Design review of a nanobody against a phage tail assembly chaperone

A lone arginine supplies the only positive charge in a site made largely of hydrophobic helical surface, acidic side chains and polar loops. The target is the phage tail assembly chaperone protein (E, or 41 or 14) from Aquificae, possibly a single domain of it, and the binder is a 114-residue nanobody.

Target sequence: MEYQLIEPFEYEGQKVEKCTIKKTQVKVIDRIKAKTEAKSVFGTEEGDGFLLCLINRLCDFGVKIPSLELAEKLSAEDLDNIAMKVMGIDEDFLQYLAKNSDNSQK

Starting nanobody: DVQLQESGGGLVQAGGSLRLSCAASGSILSFLILGWWRQAPGKEREFVARIILFSKIELADSVKGRFTISIDSAENTLALQMNRLKPEDTAVYYCFAWNSGAYWGQGTQVTVSS

All structures and binding outcomes here are predictions, with no measurements behind them. Each variant mutates the working design, the best nanobody up to that point.

With F54Y in CDR2 and Y103V in CDR3, predicted affinity holds about level. Y54 keeps the packing against target G47 and L51 and adds a hydrogen bond to the G47 backbone, while V103 gives up a faint contact with target N103. Neither mutation is kept.

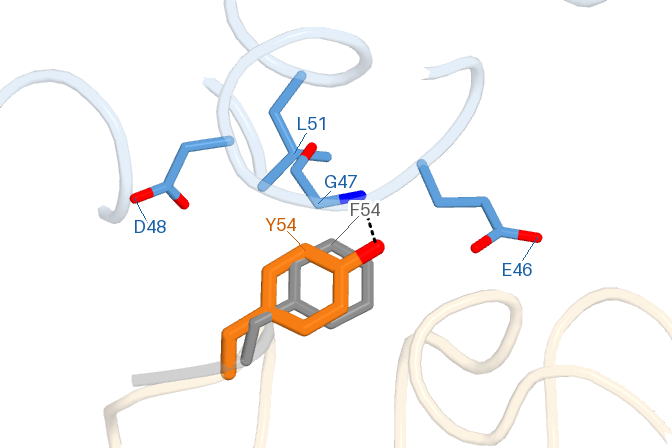
F54Y, with the old side chain in gray, the new in orange, and target E46, G47, D48 and L51 in blue. Throughout, dashed lines are the polar contacts of just the one model drawn; the text goes by what most predictions agree on, which may be fewer bonds.

The L29R variant, in CDR1, is predicted to bind about as well as the working design. The leucine rests against target E46, whereas arginine only grazes it and forms no salt bridge despite the opposite charge. L29 stays.

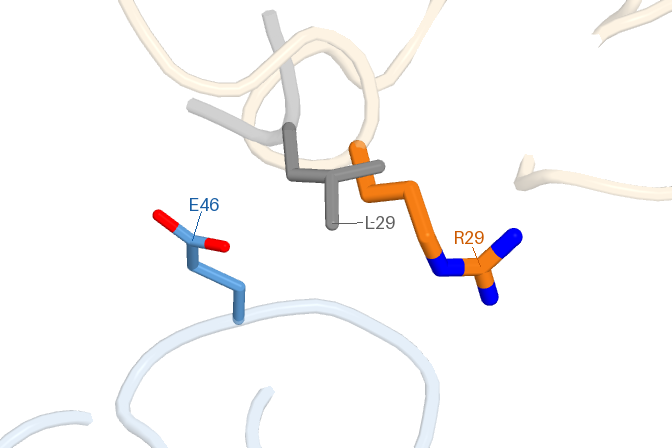
L29R beside target E46.

W98I, in CDR3, shifts modelled binding unfavorably. The tryptophan lies against target F93 and L97, and with isoleucine the complex cannot be placed reliably. A small branched side chain probably cannot cover this helical surface as a broad ring does, so W98 remains.

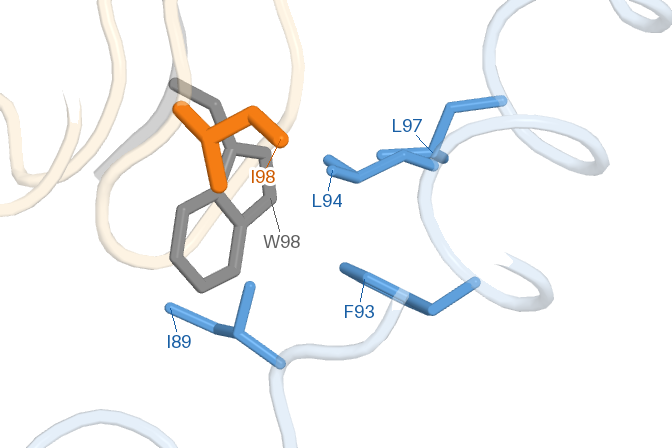
W98I with target I89, F93, L94 and L97.

Together, L29M in CDR1 and R50K in CDR2 make the nanobody bind worse in prediction. L29 contacts target E46, and R50 both forms a salt bridge with target E91 and leans on target L94. The variant has no dependable pose, and the loss cannot be assigned to either mutation. Both are dropped.

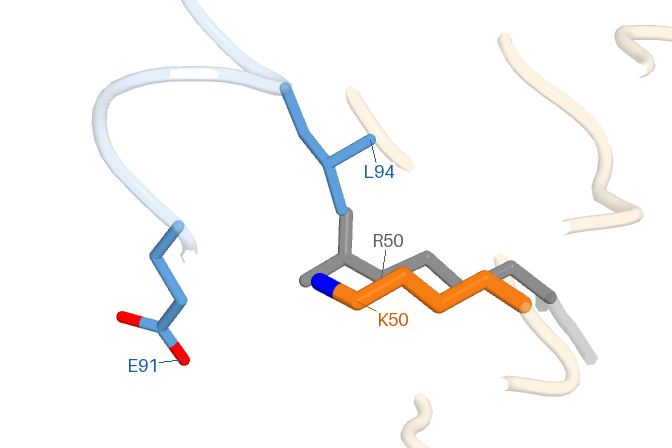
R50K near target E91 and L94.

As a result of W98M, computed affinity decreases. No trustworthy pose shows what replaces the contacts with target F93 and L97. Flexible methionine falls short as isoleucine does, which suggests that hydrophobicity alone is not enough here. The tryptophan is retained.

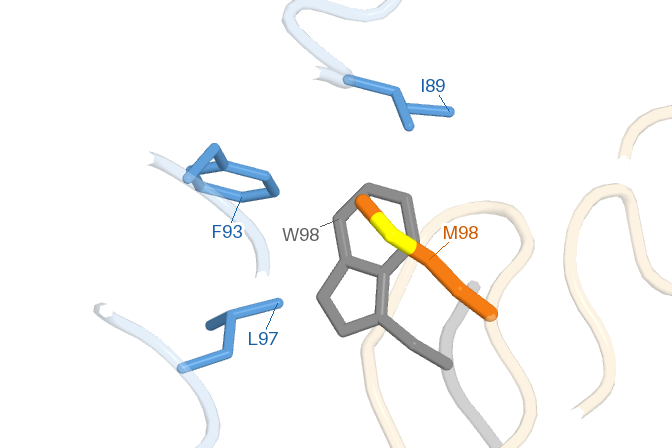
W98M with target I89, F93 and L97.

The variant carrying L32R in CDR1 and E58V in CDR2 is a worse predicted binder and is set aside. It removes a like-charge approach between binder E58 and target E91, but puts a charge where leucine meets target M87. Burying that charge may be the cost, though the pose is uncertain and neither mutation is tested alone.

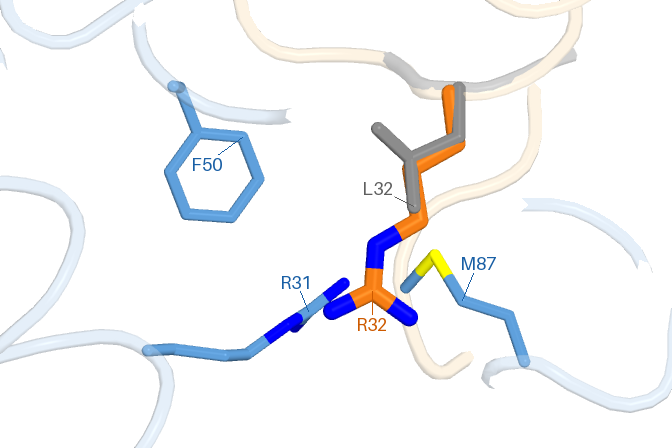
L32R laid onto the earlier design's pose, with target R31, F50 and M87.

S55R in CDR2 and F96R in CDR3, placed in the working design, shift predicted binding favorably. Where serine hydrogen-bonds to target D80, R55 forms salt bridges with target D48 and D80. R96 trades packing against target L97 for hydrogen bonds to the target backbone at L97 and N100. Arginine's reach and hydrogen-bond donors plausibly suit both spots, although their shares cannot be separated. Elsewhere, binder I33 gains target F93 and binder I52 gains target L94, while binder R50 loses its salt bridge. Both mutations are carried forward.

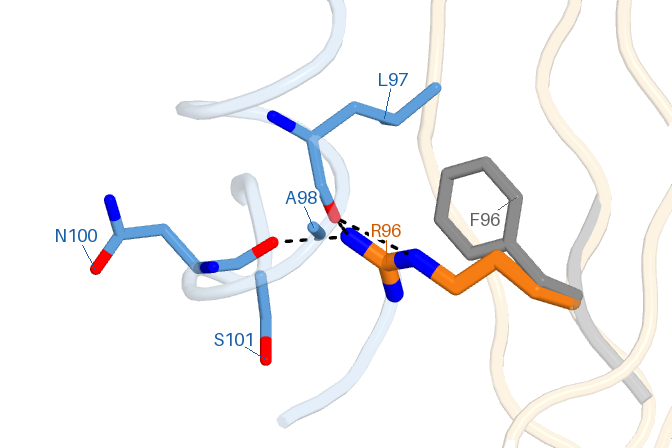
F96R with target L97, A98, N100 and S101.

S100Y, in CDR3, is expected to make the nanobody bind better. Serine has no lasting contact, whereas tyrosine lies against target R31, the lone arginine. Aromatic rings sit well along arginine side chains, and this added surface likely explains the gain. Y100 joins the working design.

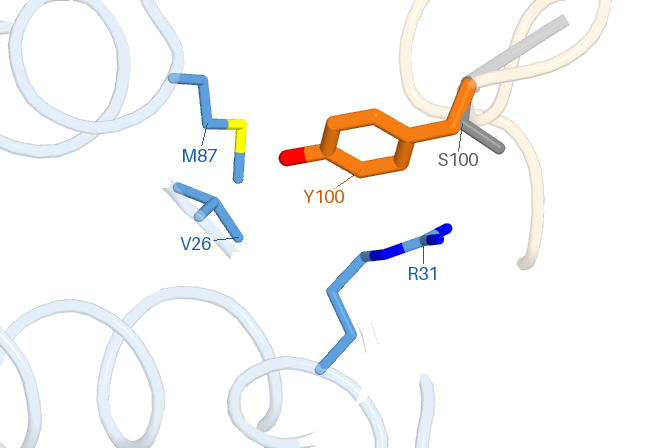
S100Y with target V26, R31 and M87.

With L53Y in CDR2, predicted affinity falls sharply. Leucine fits among target L51, A83 and M84, and the tyrosine variant yields no credible pose. The space is probably too tight for a larger ring with a polar tip. L53 stays.

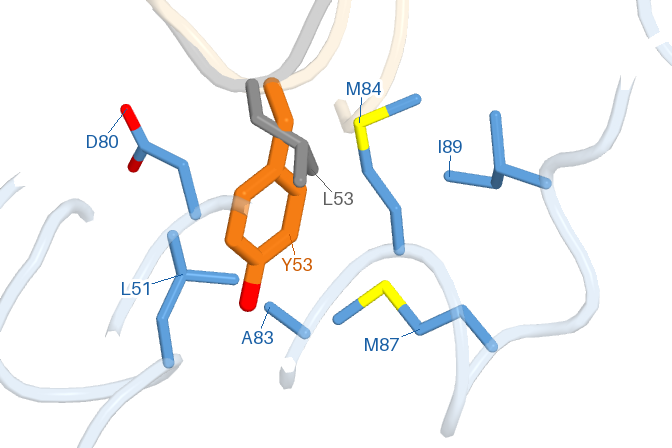
L53Y laid onto the earlier design's pose, with target L51, D80, A83 and M84.

The R50K variant is a far worse modelled binder than the working design and is discarded. By now R50 hydrogen-bonds to the backbone of target L94 and packs against that residue, while with lysine the binding mode is unresolved. Since the charge is unchanged, arginine's length and flat guanidinium group appear to be what matters.

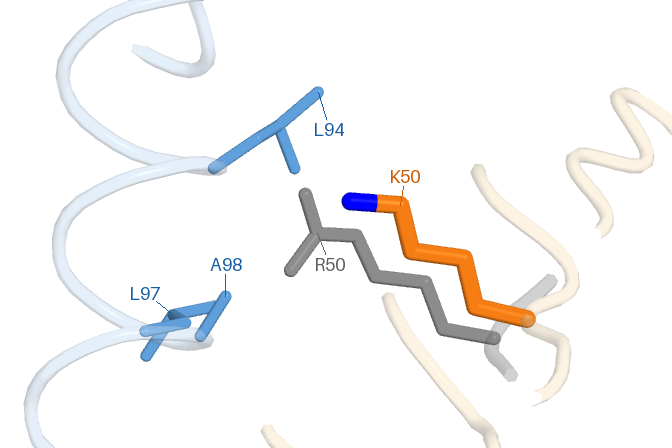
R50K with target L94, L97 and A98.

I52L and L53A, neighbors in CDR2, shift computed binding strongly for the worse. I52 contacts target L94, and L53 contacts target L51, A83 and M84. The variant has no reliable pose. Alanine may leave a cavity, but the altered branching at binder position 52 could also contribute. Neither is adopted.

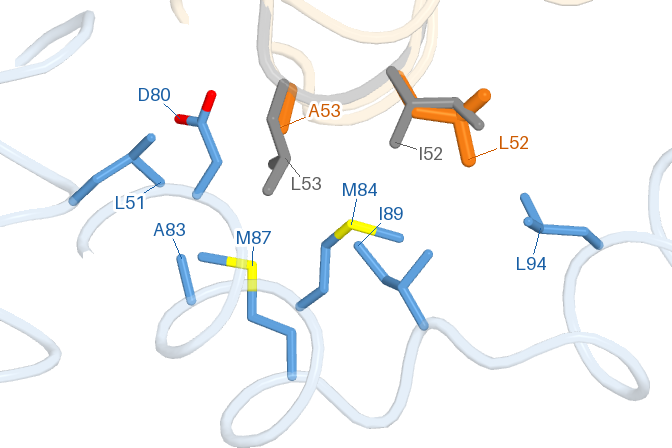
I52L and L53A laid onto the earlier design's pose, with target L51, A83, M84 and L94.

S30L, in CDR1, makes predicted binding worse. Serine only brushes target E46, leucine packs against it, and binder R45 gains contact with target S101. These added contacts do not explain the loss. S30 is retained.

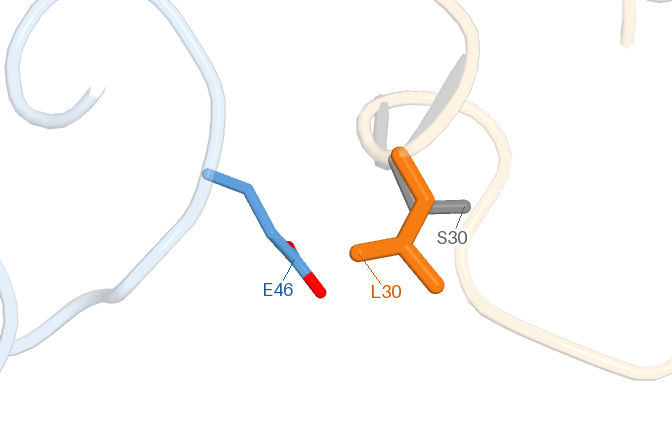
S30L beside target E46.

As a result of F54H, modelled affinity decreases. Phenylalanine covers target G47 and L51, but histidine scarcely reaches G47. Binder L53 also loses target A83, though binder L29 picks up target E46. The smaller, more polar ring seems a poor match for this patch and is not kept.

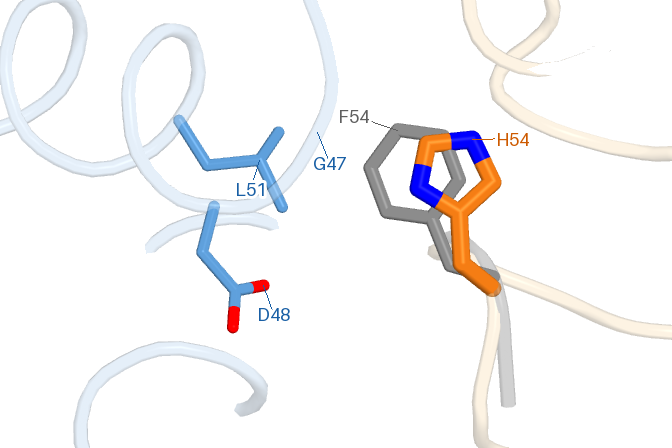
F54H with target G47, D48 and L51.

The L32F variant is a better predicted binder than the working design and replaces it. Phenylalanine preserves the leucine's contacts with target F50 and M87 and extends to target L51, probably filling this hydrophobic patch more completely.

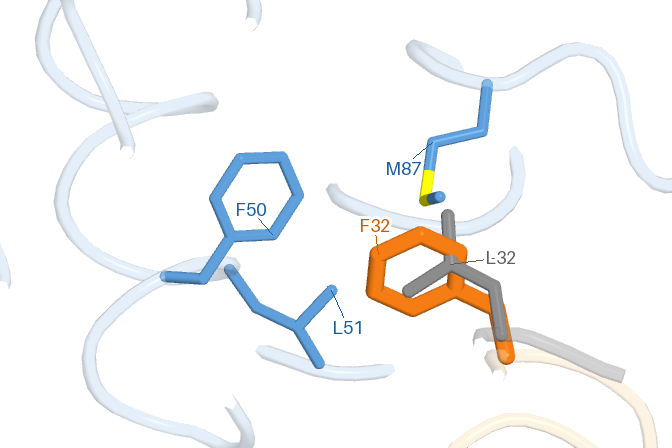
L32F with target F50, L51 and M87.

F54W and Y103W together shift expected binding favorably. Their partners are unchanged: target G47 and L51 for W54, and target N103 for W103. Around them, binder I52 gains target M84 and I89, and binder K56 gains target D80, while binder F32 loses target L51 and binder L53 loses target A83 and M84. The benefit may come from either larger ring or from this resettling. Both mutations are carried forward.

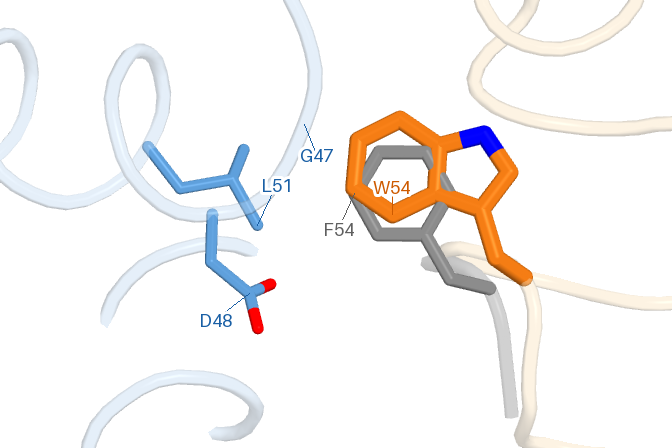
F54W with target G47, D48 and L51.

R96F and Y100D, both in CDR3, are predicted to make the nanobody bind far worse. F96 returns to packing against target L97, giving up the backbone hydrogen bonds. D100 forms a salt bridge with target R31 but forfeits the tyrosine's packing across target V26, R31 and M87. Binder W98 also loses target L97, while binder L53 regains target M84. The new charge pair apparently cannot repay the combined losses, and both mutations are dropped.

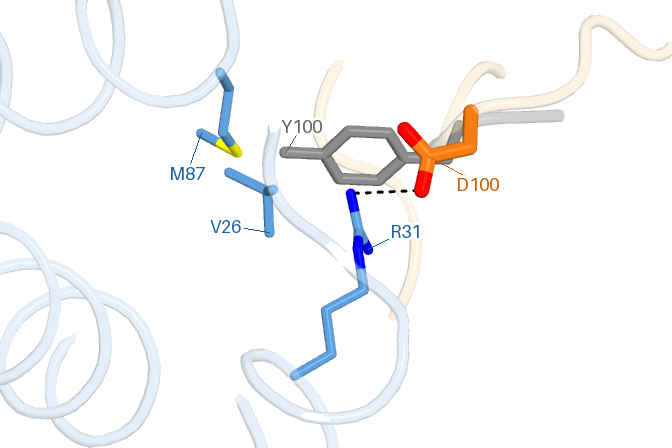
Y100D with target V26, R31 and M87.

With F32Y in CDR1 and A102L in CDR3, computed affinity stays about the same. Y32 meets target F50 and M87 as phenylalanine does. L102 exchanges alanine's backbone hydrogen bonds with target S104 for packing against target L97, and binder R50 recovers its hydrogen bond to the backbone of target L94. These changes may offset one another, and neither mutation is kept.

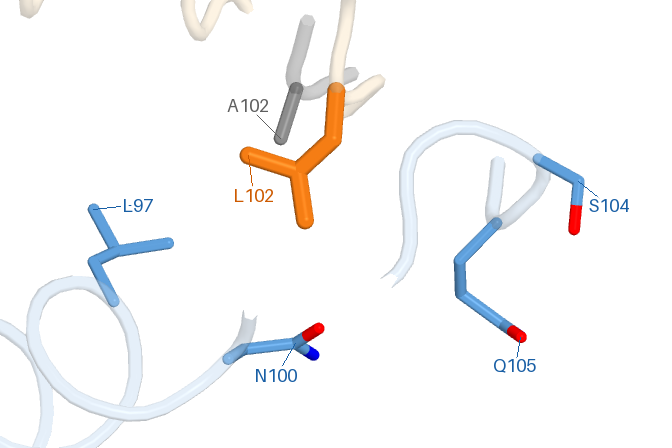
A102L with target L97, N100, S104 and Q105.

The best design overall carries L32F, F54W, S55R, F96R, S100Y and Y103W. It is predicted to bind far better than the starting nanobody, and its interface is modelled with confidence.

Final nanobody: DVQLQESGGGLVQAGGSLRLSCAASGSILSFFILGWWRQAPGKEREFVARIILWRKIELADSVKGRFTISIDSAENTLALQMNRLKPEDTAVYYCRAWNYGAWWGQGTQVTVSS

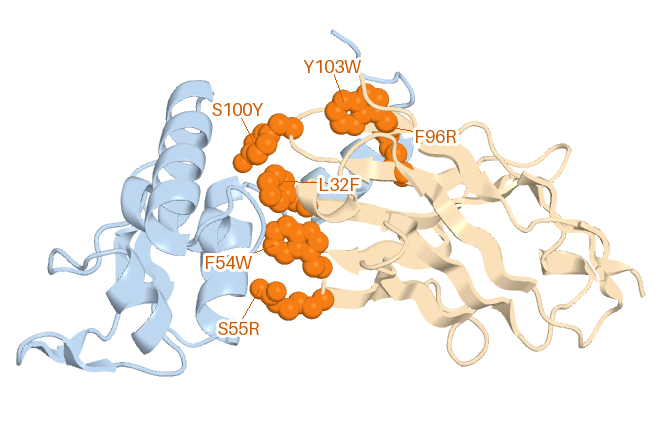
The final complex, with the target in pale blue, the binder in pale orange and the side chains that differ from the start as orange spheres.

The predictions favor a binder that covers this target's hydrophobic surface with aromatic rings. Single mutations support F32 against target F50 and M87, W98 against target I89, F93 and L97, and Y100 across target V26, R31 and M87. Tryptophans at binder positions 54 and 103 are favored as a pair. The aliphatic binder residues I52, by target M84, I89 and L94, and L53, by target L51, are best left as they are.

The predictions also favor arginine at binder position 50, against target L94, and jointly at positions 55 and 96, where it reaches target D48 and D80 and the target backbone at L97 and N100. In the binder, they argue against lysine at 50, leucine at 30, tyrosine at 53, histidine at 54, and isoleucine or methionine at 98. Less firmly, because the evidence comes from paired mutations, they discourage arginine at 32, alanine at 53, and trading the ring at 100 for a salt bridge.